# What does a bacterial V-type ATP synthase F subunit ask of a nanobody?

Our target is subunit F of a bacterial V-type ATP synthase, and our binder is a nanobody. Everything in this session, structures and outcomes alike, comes from computation on modelled interfaces; nothing has been measured at the bench.

Target sequence: MARLIVITDPDTALGFRLAGVEATEVTDRGEAAERLIALLRAREAGIVIYNEEYLSAVPERNRTAMEESLTPIFFAIPVARAAPLGAPREEYLARLLRRAIGYQLKIKR

Starting design: QVQLQESGGGLVQAGGSLRLSCAASGRTFNTRAMGWFRQAPGKEREFVAAINWIGEPTYDADSVKGRFAISRDNAKNTVYLQMNSLKPEDTAVYYCAAGRASTYIRDPNEPRYWGQGTQVTVSS

Here is the predicted structure of the unmutated complex.
């Protein structure tokens, strides 16, 4: 199974952990950007799920490369105002994970 | 690179329905937010509805709330806009739009890719 990495804020990381998925907490956007760029360059992870707000700290060239990457595939966690307000957080994150994993299985090579 | 092509526009009487389709090509369609915008003659392009990469609708314009529904079929690389209870003021060119890896697109300057548009004309 391809490696799944989650990089997000503390509150969202707690939600992933409650759903049984390990997550790396990052509060500094600069640090988050460095980690994302490193994952892009290493090409070892299958899926990287990350807090969309971190993109403000990622240089344009790297953002473009992340958008087109297939190894790893980068999936953004929506900002709070773009997420469904009535859904329990754990249920929402589980749907996100199912979609990300399902997409990877379709393009696995 | 994502290429978008709308279809399904046409002439319909007020109160009628149309379903717009947006066929997408490109390897990263399923990782992007998608949306519909429209532009009436002499007006600026305005937001209509958006859907995140998971397939959950995120926003719709007040002017279409309850009448239009956005959806997507990631297996077919297609986004839909179901338009019901159409009014003459819905007459416009409708554009499909793809966001960057963002889950949010609402302003016309946020999408990375645009379709060519499809004309919808609602007669009284």
């Amino acid at each position: 199974m391809a490696r799944l990495i989650v990089i997000t804020d503390p509150d969202t990381a707690l939600g992933f952990r409650l759903a049984g998925v390990e997550a790396t907490e990052v509060t500094d956007r600069g640090e988050a950007a460095e980690r994302l760029i490193a994952l892009l360059r290493a090409r070892e992870a299958g899926i990287v799920i990350y807090n969309e707000e971190y993109l403000s700290a990622v240089p344009e060239r790297n953002r473009t490369a992340m958008e087109e990457s297939l190894t790893p595939i980068f999936f953004a966690i929506p900002v709070a105002r773009a997420a469904p307000l009535g859904a329990p957080r754990e249920e929402y994150l589980a749907r996100l994970l199912r979609r990300a994993i399902g997409y990877q299985l379709k393009i696995k090579r | 690179q994502v290429q978008l092509q709308e279809s399904g526009g046409g002439l319909v009487q007020a109160g009628g329905s149309l379903r717009l389709s947006c066929a997408a090509s490109g390897r990263t369609f399923n990782t992007r937010a998608m949306g519909w915008f429209r532009q009436a003659p002499g007006k600026e392009r305005e937001f209509v509805a958006a859907i995140n990469w998971i397939g959950e609708p995120t926003y719709d314009a007040d002017s279409v709330k309850g009448r239009f529904a956005i959806s997507r079929d990631n297996a077919k690389n297609t986004v839909y806009l179901q338009m019901n209870s159409l009014k003459p003021e819905d007459t416009a060119v409708y554009y499909c739009a793809a966001g960057r890896a963002s889950t949010y697109i609402r302003d016309p300057n946020e999408p990375r890719y645009w379709g060519q548009g499809t004309q919808v004309t609602v007669s009284s």

Residues are numbered sequentially along each chain. How does the starting design sit? All three of its loops touch the target. In CDR1, the binder's R27 lies on the target's L70, T31 rests against F75 and Y103, and R32 forms a salt bridge with E68. In CDR2, W53 covers F75, L96, R99 and A100, I54 lies beside Y92, L96 and R99, and E56 pairs with R95. In CDR3, R100 forms salt bridges with E60 and E67, R112 forms another with E67, and S102 and T103 hydrogen-bond to E52. This design is our first current lead.

## 1. Candidate N52→Y/Y59→H

Q: Both substitutions are in the binder's CDR2. N52 only grazes the target's P78, and Y59 has no steady contact. Is binding to the target enhanced by the N52→Y/Y59→H variant?

A: No, predicted binding is essentially unaltered, and the current lead stays. Y52 now hydrogen-bonds to E52 and lies against P78, while H59 still finds no steady partner. Meanwhile T103 loses its backbone hydrogen bond to E52 and its contact with P78. Perhaps the new contacts merely replace the old ones.

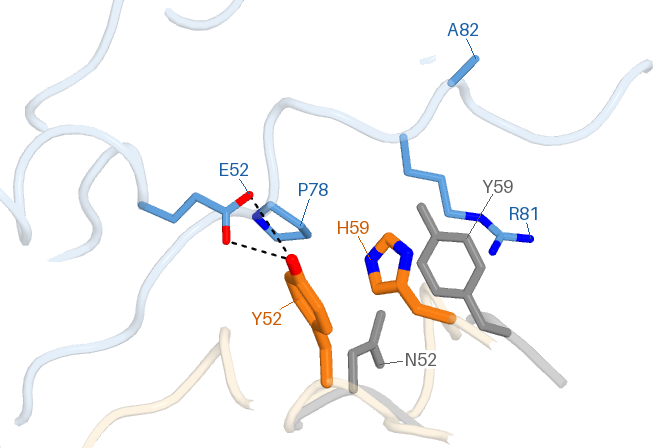
Close-up of N52→Y/Y59→H, with the old side chains gray, the new ones orange and target residues E52, P78, R81 and A82 blue. Throughout, dashed lines are the polar contacts of just the one model drawn; the text goes by what most predictions agree on, which may be fewer bonds.

## 2. Candidate W53→Y/T103→L

Q: The binder's W53, in CDR2, packs against F75, L96, R99 and A100, and its side chain hydrogen-bonds to the backbone of A76. T103, in CDR3, hydrogen-bonds to E52 and touches A76 and P78. Assume W53→Y/T103→L were introduced. Is binding to the target predicted to drop?

A: Yes, predicted to drop, and by a wide margin, so the current lead stays. The model settles on no reliable pose, so new contacts can't be read. A likely reason is that tyrosine offers less aromatic surface than tryptophan, while leucine has no polar group to offer E52. The pair can't tell us which loss matters more.

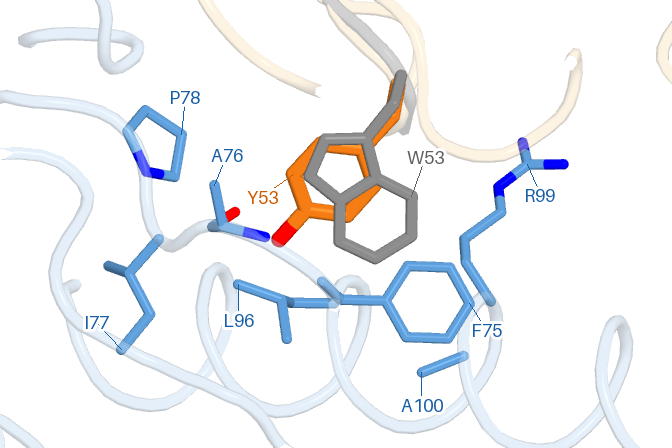
Close-up of W53→Y, laid onto the earlier design's pose, with target residues F75, A76, L96, R99 and A100 among those drawn.

## 3. Candidate R32→W/S102→D

Q: In CDR1, the binder's R32 forms a salt bridge with the target's E68. In CDR3, S102 hydrogen-bonds to E52. I'd welcome your opinion on whether R32→W/S102→D pushes the predicted affinity of the binder up or down.

A: Down, the prediction says, and the current lead is kept. The modelled pose is too uncertain to give new contacts. Charge is the probable issue: tryptophan can't form the salt bridge, and aspartate brings a negative charge close to the acidic E52.

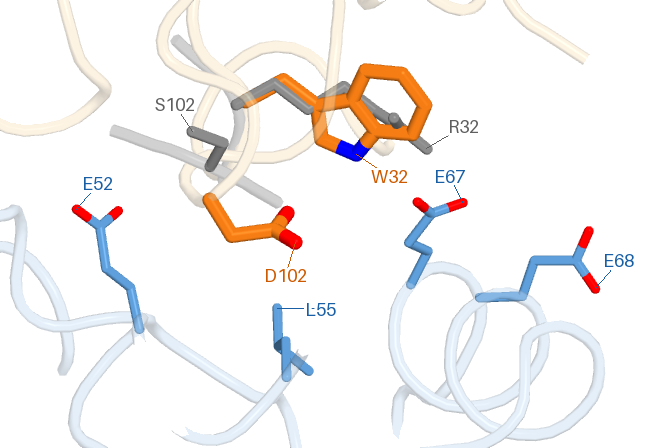
Close-up of R32→W/S102→D, with target residues E52, L55, E67 and E68.

## 4. Candidate R27→F/I54→D

Q: The binder's R27, in CDR1, packs on L70 and makes a backbone hydrogen bond to Y103. I54, in CDR2, nestles against Y92, L96 and R99, with a backbone hydrogen bond to R99. In the prediction, does R27→F/I54→D help or hurt?

A: Hurts, by prediction, so the substitutions are dropped. No dependable pose emerges. Aspartate might have been drawn to the nearby arginines, but it gives up the greasy surface that isoleucine lays on L96, which may cost more. The part played by R27→F stays unknown.

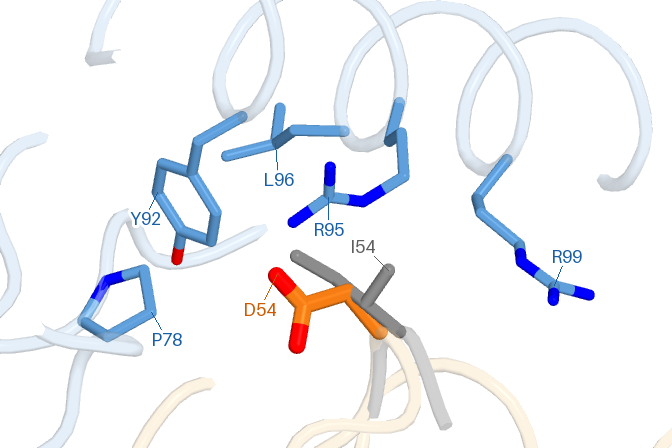
Close-up of I54→D, laid onto the earlier design's pose, with target residues P78, Y92, R95, L96 and R99.

## 5. Candidate T31→V/R100→V

Q: The binder's T31, in CDR1, touches F75 and Y103. R100, in CDR3, forms salt bridges with E60 and E67, although the target's R63, of like charge, is close by. Is binding to the target enhanced by the T31→V/R100→V variant?

A: No, predicted binding is greatly diminished, and the current lead stands. The model gives no trustworthy placement. Valine carries no charge, so the salt bridges to E60 and E67 can't form, which is the plainest explanation. T31→V is a smaller change, but it isn't tested alone.

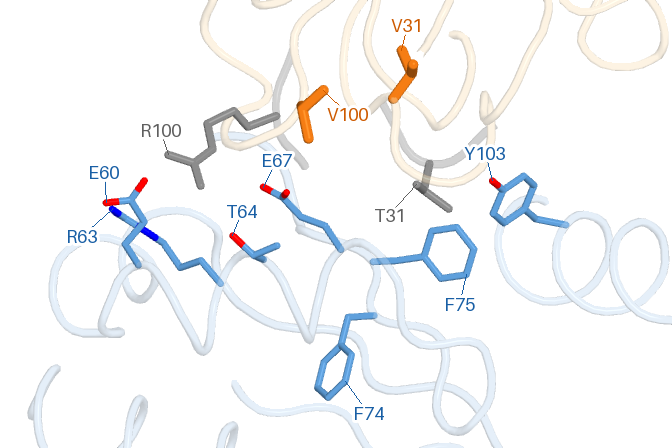
Close-up of T31→V/R100→V, with target residues E60, R63, E67, F75 and Y103 among those drawn.

## 6. Candidate R100→Y/T103→Y

Q: Two CDR3 positions return together. The binder's R100 still bridges E60 and E67, and T103 still hydrogen-bonds to E52 beside A76 and P78. Assume R100→Y/T103→Y were introduced. Is binding to the target predicted to drop?

A: Yes, a large drop is predicted, and the current lead remains. Again the pose can't be trusted. Tyrosine can hydrogen-bond but lacks arginine's positive charge, a poor exchange beside two glutamates. At 103, its bulk may also be hard to fit.

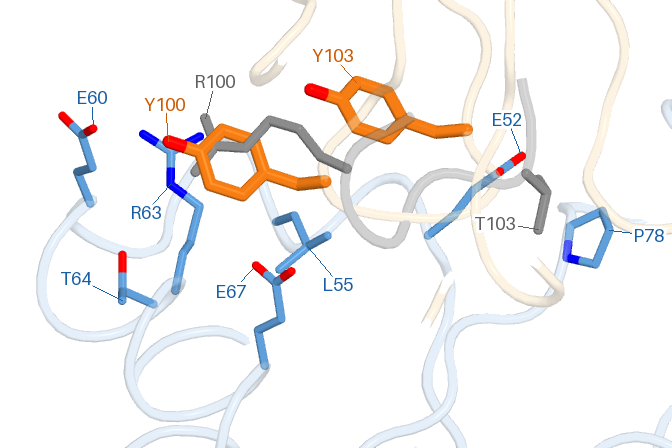
Close-up of R100→Y/T103→Y, with target residues E52, E60, R63, E67 and P78 among those drawn.

## 7. Candidate N52→D/A101→Y

Q: The binder's N52, in CDR2, just brushes P78. A101, in CDR3, makes only slight contact with Y50, E67 and A76. I'd welcome your opinion on whether N52→D/A101→Y pushes the predicted affinity of the binder up or down.

A: Neither direction, it seems from the prediction, so nothing is carried forward. Yet the contacts do change. D52 hydrogen-bonds to Y92, Y101 packs on L55, T31 reaches I73, and R32 and S102 hydrogen-bond to the backbones of E67 and A76. T103 loses its backbone hydrogen bond to E52. That loss may offset the gains, though the contacts alone don't settle it.

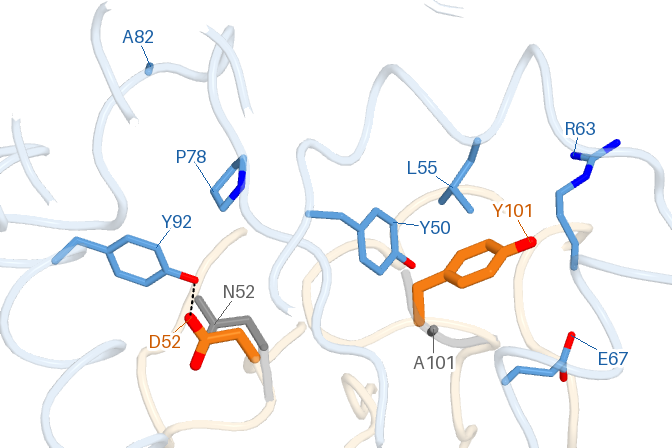
Close-up of N52→D/A101→Y, with target residues Y50, L55, E67, P78 and Y92 among those drawn.

## 8. Candidate T58→I/T103→S

Q: The binder's T58, in CDR2, scarcely meets A82. T103, in CDR3, hydrogen-bonds to E52 through both backbone and side chain and packs on A76 and P78. In the prediction, does T58→I/T103→S help or hurt?

A: Helps, by prediction, and this variant becomes the current lead. S103 keeps the backbone hydrogen bond to E52 but loses the packing, and I58 has no steady contact. The listed contacts therefore don't explain the gain. Serine is at least small and polar like threonine, so little is disturbed at 103.

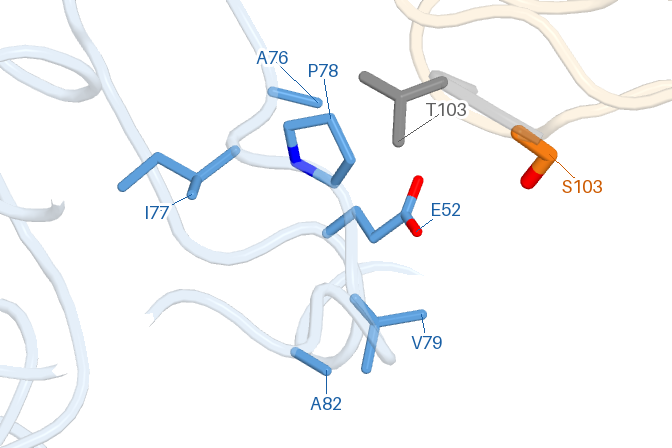
Close-up of T103→S, with target residues E52, A76, I77, P78, V79 and A82.

## 9. Candidate W53→G/E56→L

Q: Both positions are in CDR2. The binder's W53 covers F75, L96, R99 and A100 and hydrogen-bonds to the backbone of A76. In the current lead, E56 packs on Y92 and hydrogen-bonds to it. Is binding to the target enhanced by the W53→G/E56→L variant?

A: No, predicted binding is severely diminished, and the current lead holds. The model commits to no pose. Glycine has no side chain to cover that surface, and leucine can't hydrogen-bond to Y92. The first loss looks larger, but the two arrive together.

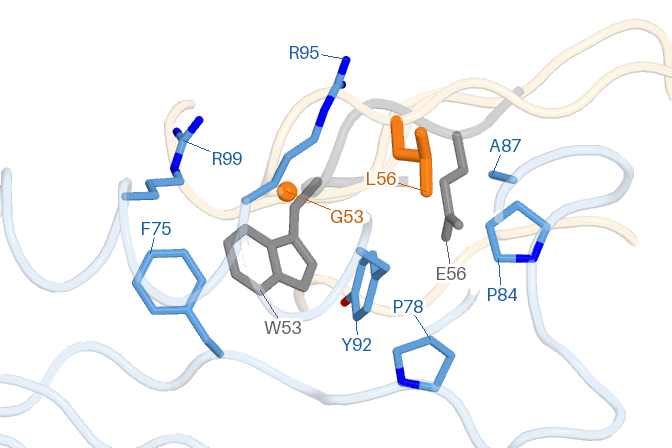
Close-up of W53→G/E56→L, with target residues F75, P84, Y92, R95 and R99 among those drawn.

## 10. Candidate S102→T/S103→V

Q: These CDR3 neighbors sit near the target's E52. The binder's S102 packs on A76, and S103 makes a backbone hydrogen bond to E52. Assume S102→T/S103→V were introduced. Is binding to the target predicted to drop?

A: Yes, predicted to drop, so the current lead stays. V103 actually packs on more of the target, namely E52, A76, I77 and P78, and R112 gains a hydrogen bond to T64. But the backbone hydrogen bond to E52 is gone, and T102 only skims L55 and A76. Perhaps greasy contact is a poor substitute for a polar one beside a glutamate.

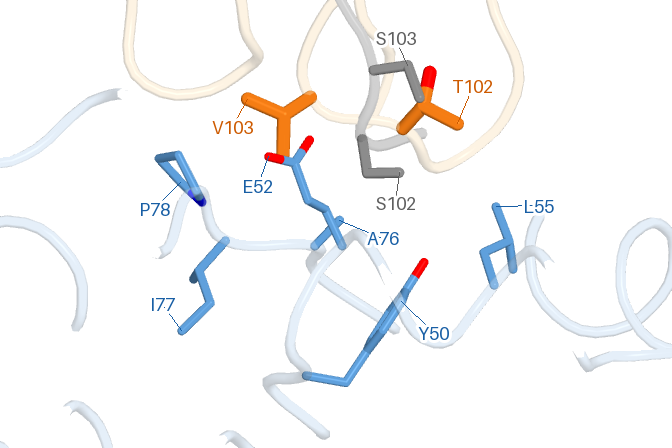
Close-up of S102→T/S103→V, with target residues Y50, E52, L55, A76, I77 and P78.

## 11. Candidate T28→L/E56→Y

Q: The binder's T28, in CDR1, lightly touches E67, E68 and Y103. E56, in CDR2, hydrogen-bonds to Y92 and packs on it. I'd welcome your opinion on whether T28→L/E56→Y pushes the predicted affinity of the binder up or down.

A: Up, by prediction, and the variant is the new current lead. L28 packs on E68, L70 and Y103 and makes a backbone hydrogen bond to Y103. Y56 spreads over P84, Y92 and R95. R32 loses its salt bridge with E68, yet the balance is favorable. Added hydrophobic and aromatic surface is a reasonable explanation, with the credit shared between the two.

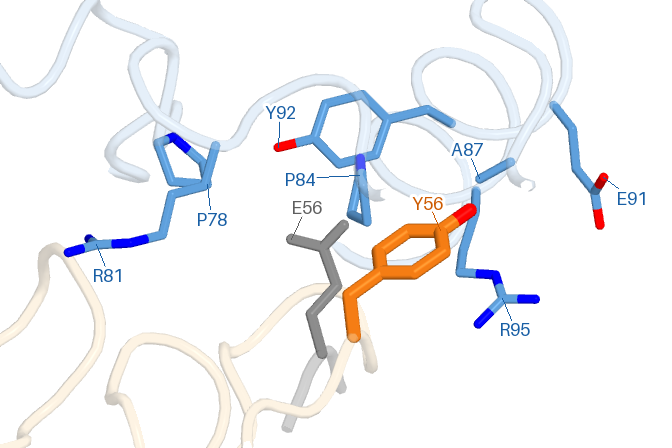
Close-up of E56→Y, with target residues P78, P84, Y92 and R95 among those drawn.

## 12. Candidate L28→Y/S102→N

Q: The binder's L28, in CDR1, packs on E68, L70 and Y103 and has its backbone hydrogen bond to Y103. S102, in CDR3, makes faint contact with E52, L55 and A76. In the prediction, does L28→Y/S102→N help or hurt?

A: Hurts, and badly, by prediction; the current lead is unchanged. No pose is firm enough to interpret. Both new side chains are larger, and tyrosine is more polar than leucine, which may suit L70 less well. Which substitution does the harm is unresolved.

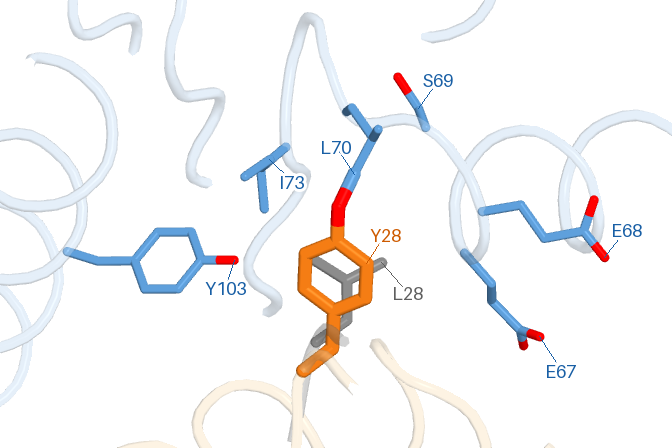
Close-up of L28→Y, with target residues E67, E68, L70, I73 and Y103 among those drawn.

## 13. Candidate R100→Y/S103→K

Q: Back to CDR3. The binder's R100 bridges E60 and E67, while S103 hydrogen-bonds to E52 through both backbone and side chain. Is binding to the target enhanced by the R100→Y/S103→K variant?

A: No, predicted binding is greatly diminished, and the current lead stays. The pose is unreliable once more. Lysine adds a positive charge near E52, but evidently that doesn't rescue the pair. The loss of arginine's charge opposite E60 and E67 is the likelier cause.

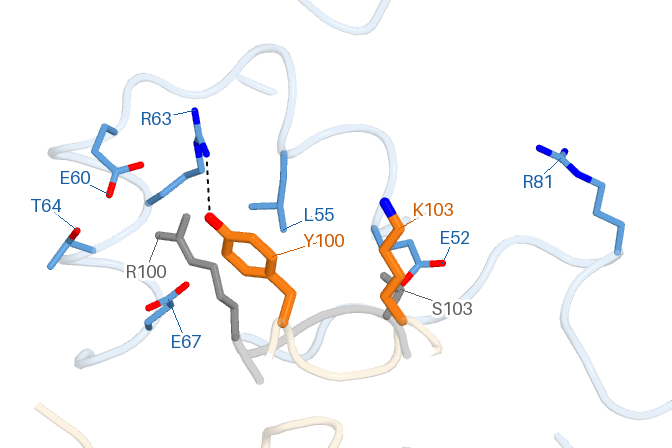
Close-up of R100→Y/S103→K, with target residues E52, E60, R63, T64 and E67 among those drawn.

## 14. Candidate G55→D/R112→M

Q: The binder's G55, in CDR2, comes just within reach of R95. R112, in CDR3, forms a salt bridge with E67. Assume G55→D/R112→M were introduced. Is binding to the target predicted to drop?

A: Yes, predicted to drop a long way, so the current lead stays. No believable pose is found. D55 might have attracted R95, but uncharged methionine can't keep the bridge to E67, and that loss may dominate.

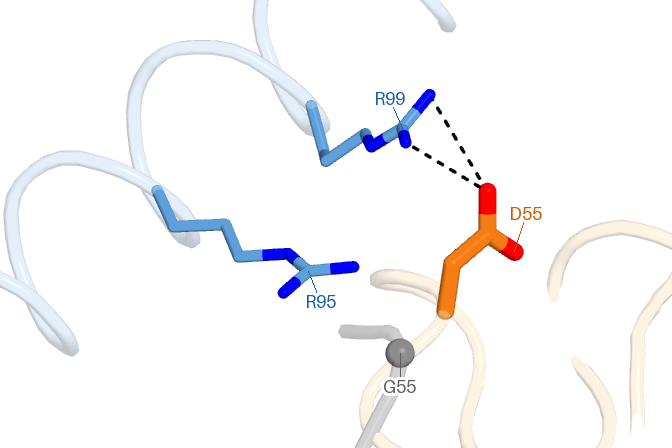
Close-up of G55→D, with target residues R95 and R99.

## 15. Candidate N30→I/N52→S

Q: The binder's N30, in CDR1, packs on Y103, and N52, in CDR2, barely reaches P78. I'd welcome your opinion on whether N30→I/N52→S pushes the predicted affinity of the binder up or down.

A: Down, by prediction, and the current lead is retained. I30 touches both F75 and Y103, and L28 gains I73, but L28 loses its backbone hydrogen bond to Y103. S52 has no steady contact. The lost hydrogen bond may outweigh the extra greasy contact.

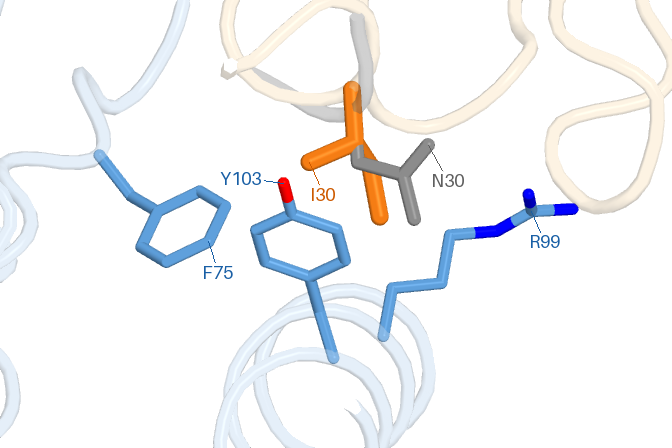
Close-up of N30→I, with target residues F75, R99 and Y103.

## 16. Candidate Y104→K/E110→D

Q: In the current lead, neither the binder's Y104 nor its E110, both in CDR3, has a steady contact with the target. In the prediction, does Y104→K/E110→D help or hurt?

A: Helps, by prediction, and the variant becomes the current lead. K104 comes only marginally near E52, and D110 still touches nothing steadily. Lysine's positive charge may suit the acidic surroundings, but the contacts explain little of this gain.

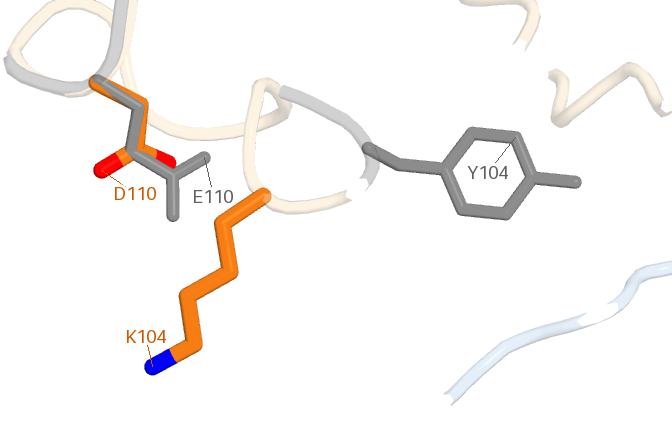
Close-up of Y104→K/E110→D, with the old binder laid onto the new pose and no target residue close enough to be drawn.

## Where do we finish?

The last current lead is the best design overall, predicted to be far better than the start. It carries T28→L, E56→Y, T58→I, T103→S, Y104→K and E110→D.

Final design: QVQLQESGGGLVQAGGSLRLSCAASGRLFNTRAMGWFRQAPGKEREFVAAINWIGYPIYDADSVKGRFAISRDNAKNTVYLQMNSLKPEDTAVYYCAAGRASSKIRDPNDPRYWGQGTQVTVSS

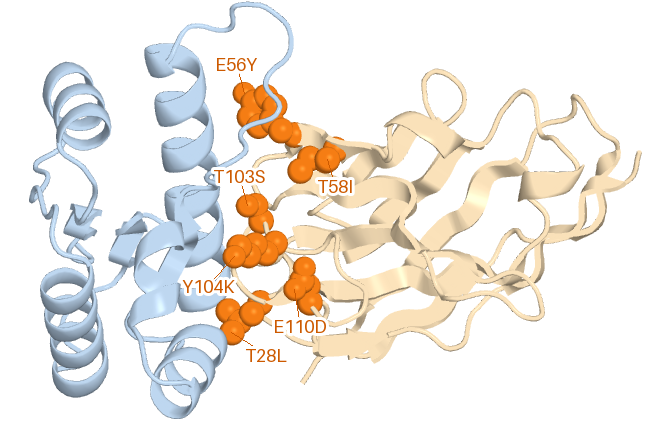
The whole final complex, with the target pale blue, the binder pale orange and the side chains that differ from the start shown as orange spheres.

## What does this target want from a binder?

The predictions favor a broad aromatic at 53, over F75, L96, R99 and A100; tyrosine and glycine both accompany large losses there. They favor a greasy residue at 54, near Y92 and L96, and not aspartate. At 56, tyrosine suits the surface around P84, Y92 and R95, and at 28, leucine suits L70 and Y103, though those two gains came together.

Arginine is favored at 100, facing E60 and E67, and at 112, facing E67; every uncharged replacement tried coincides with a large loss. At 103, near E52, a small polar residue is favored over leucine, tyrosine, valine or lysine. Serine looks safest at 102, since aspartate, threonine and asparagine all appear in weaker variants. Position 52 tolerates tyrosine or aspartate without benefit.

Most substitutions came in pairs, so these lessons are leanings, not proofs. In short, the predictions favor keeping positive charge against the acidic helix, aromatic and greasy surface over the hydrophobic patch, and small polar side chains beside E52, while avoiding bulk or lost charge in CDR3.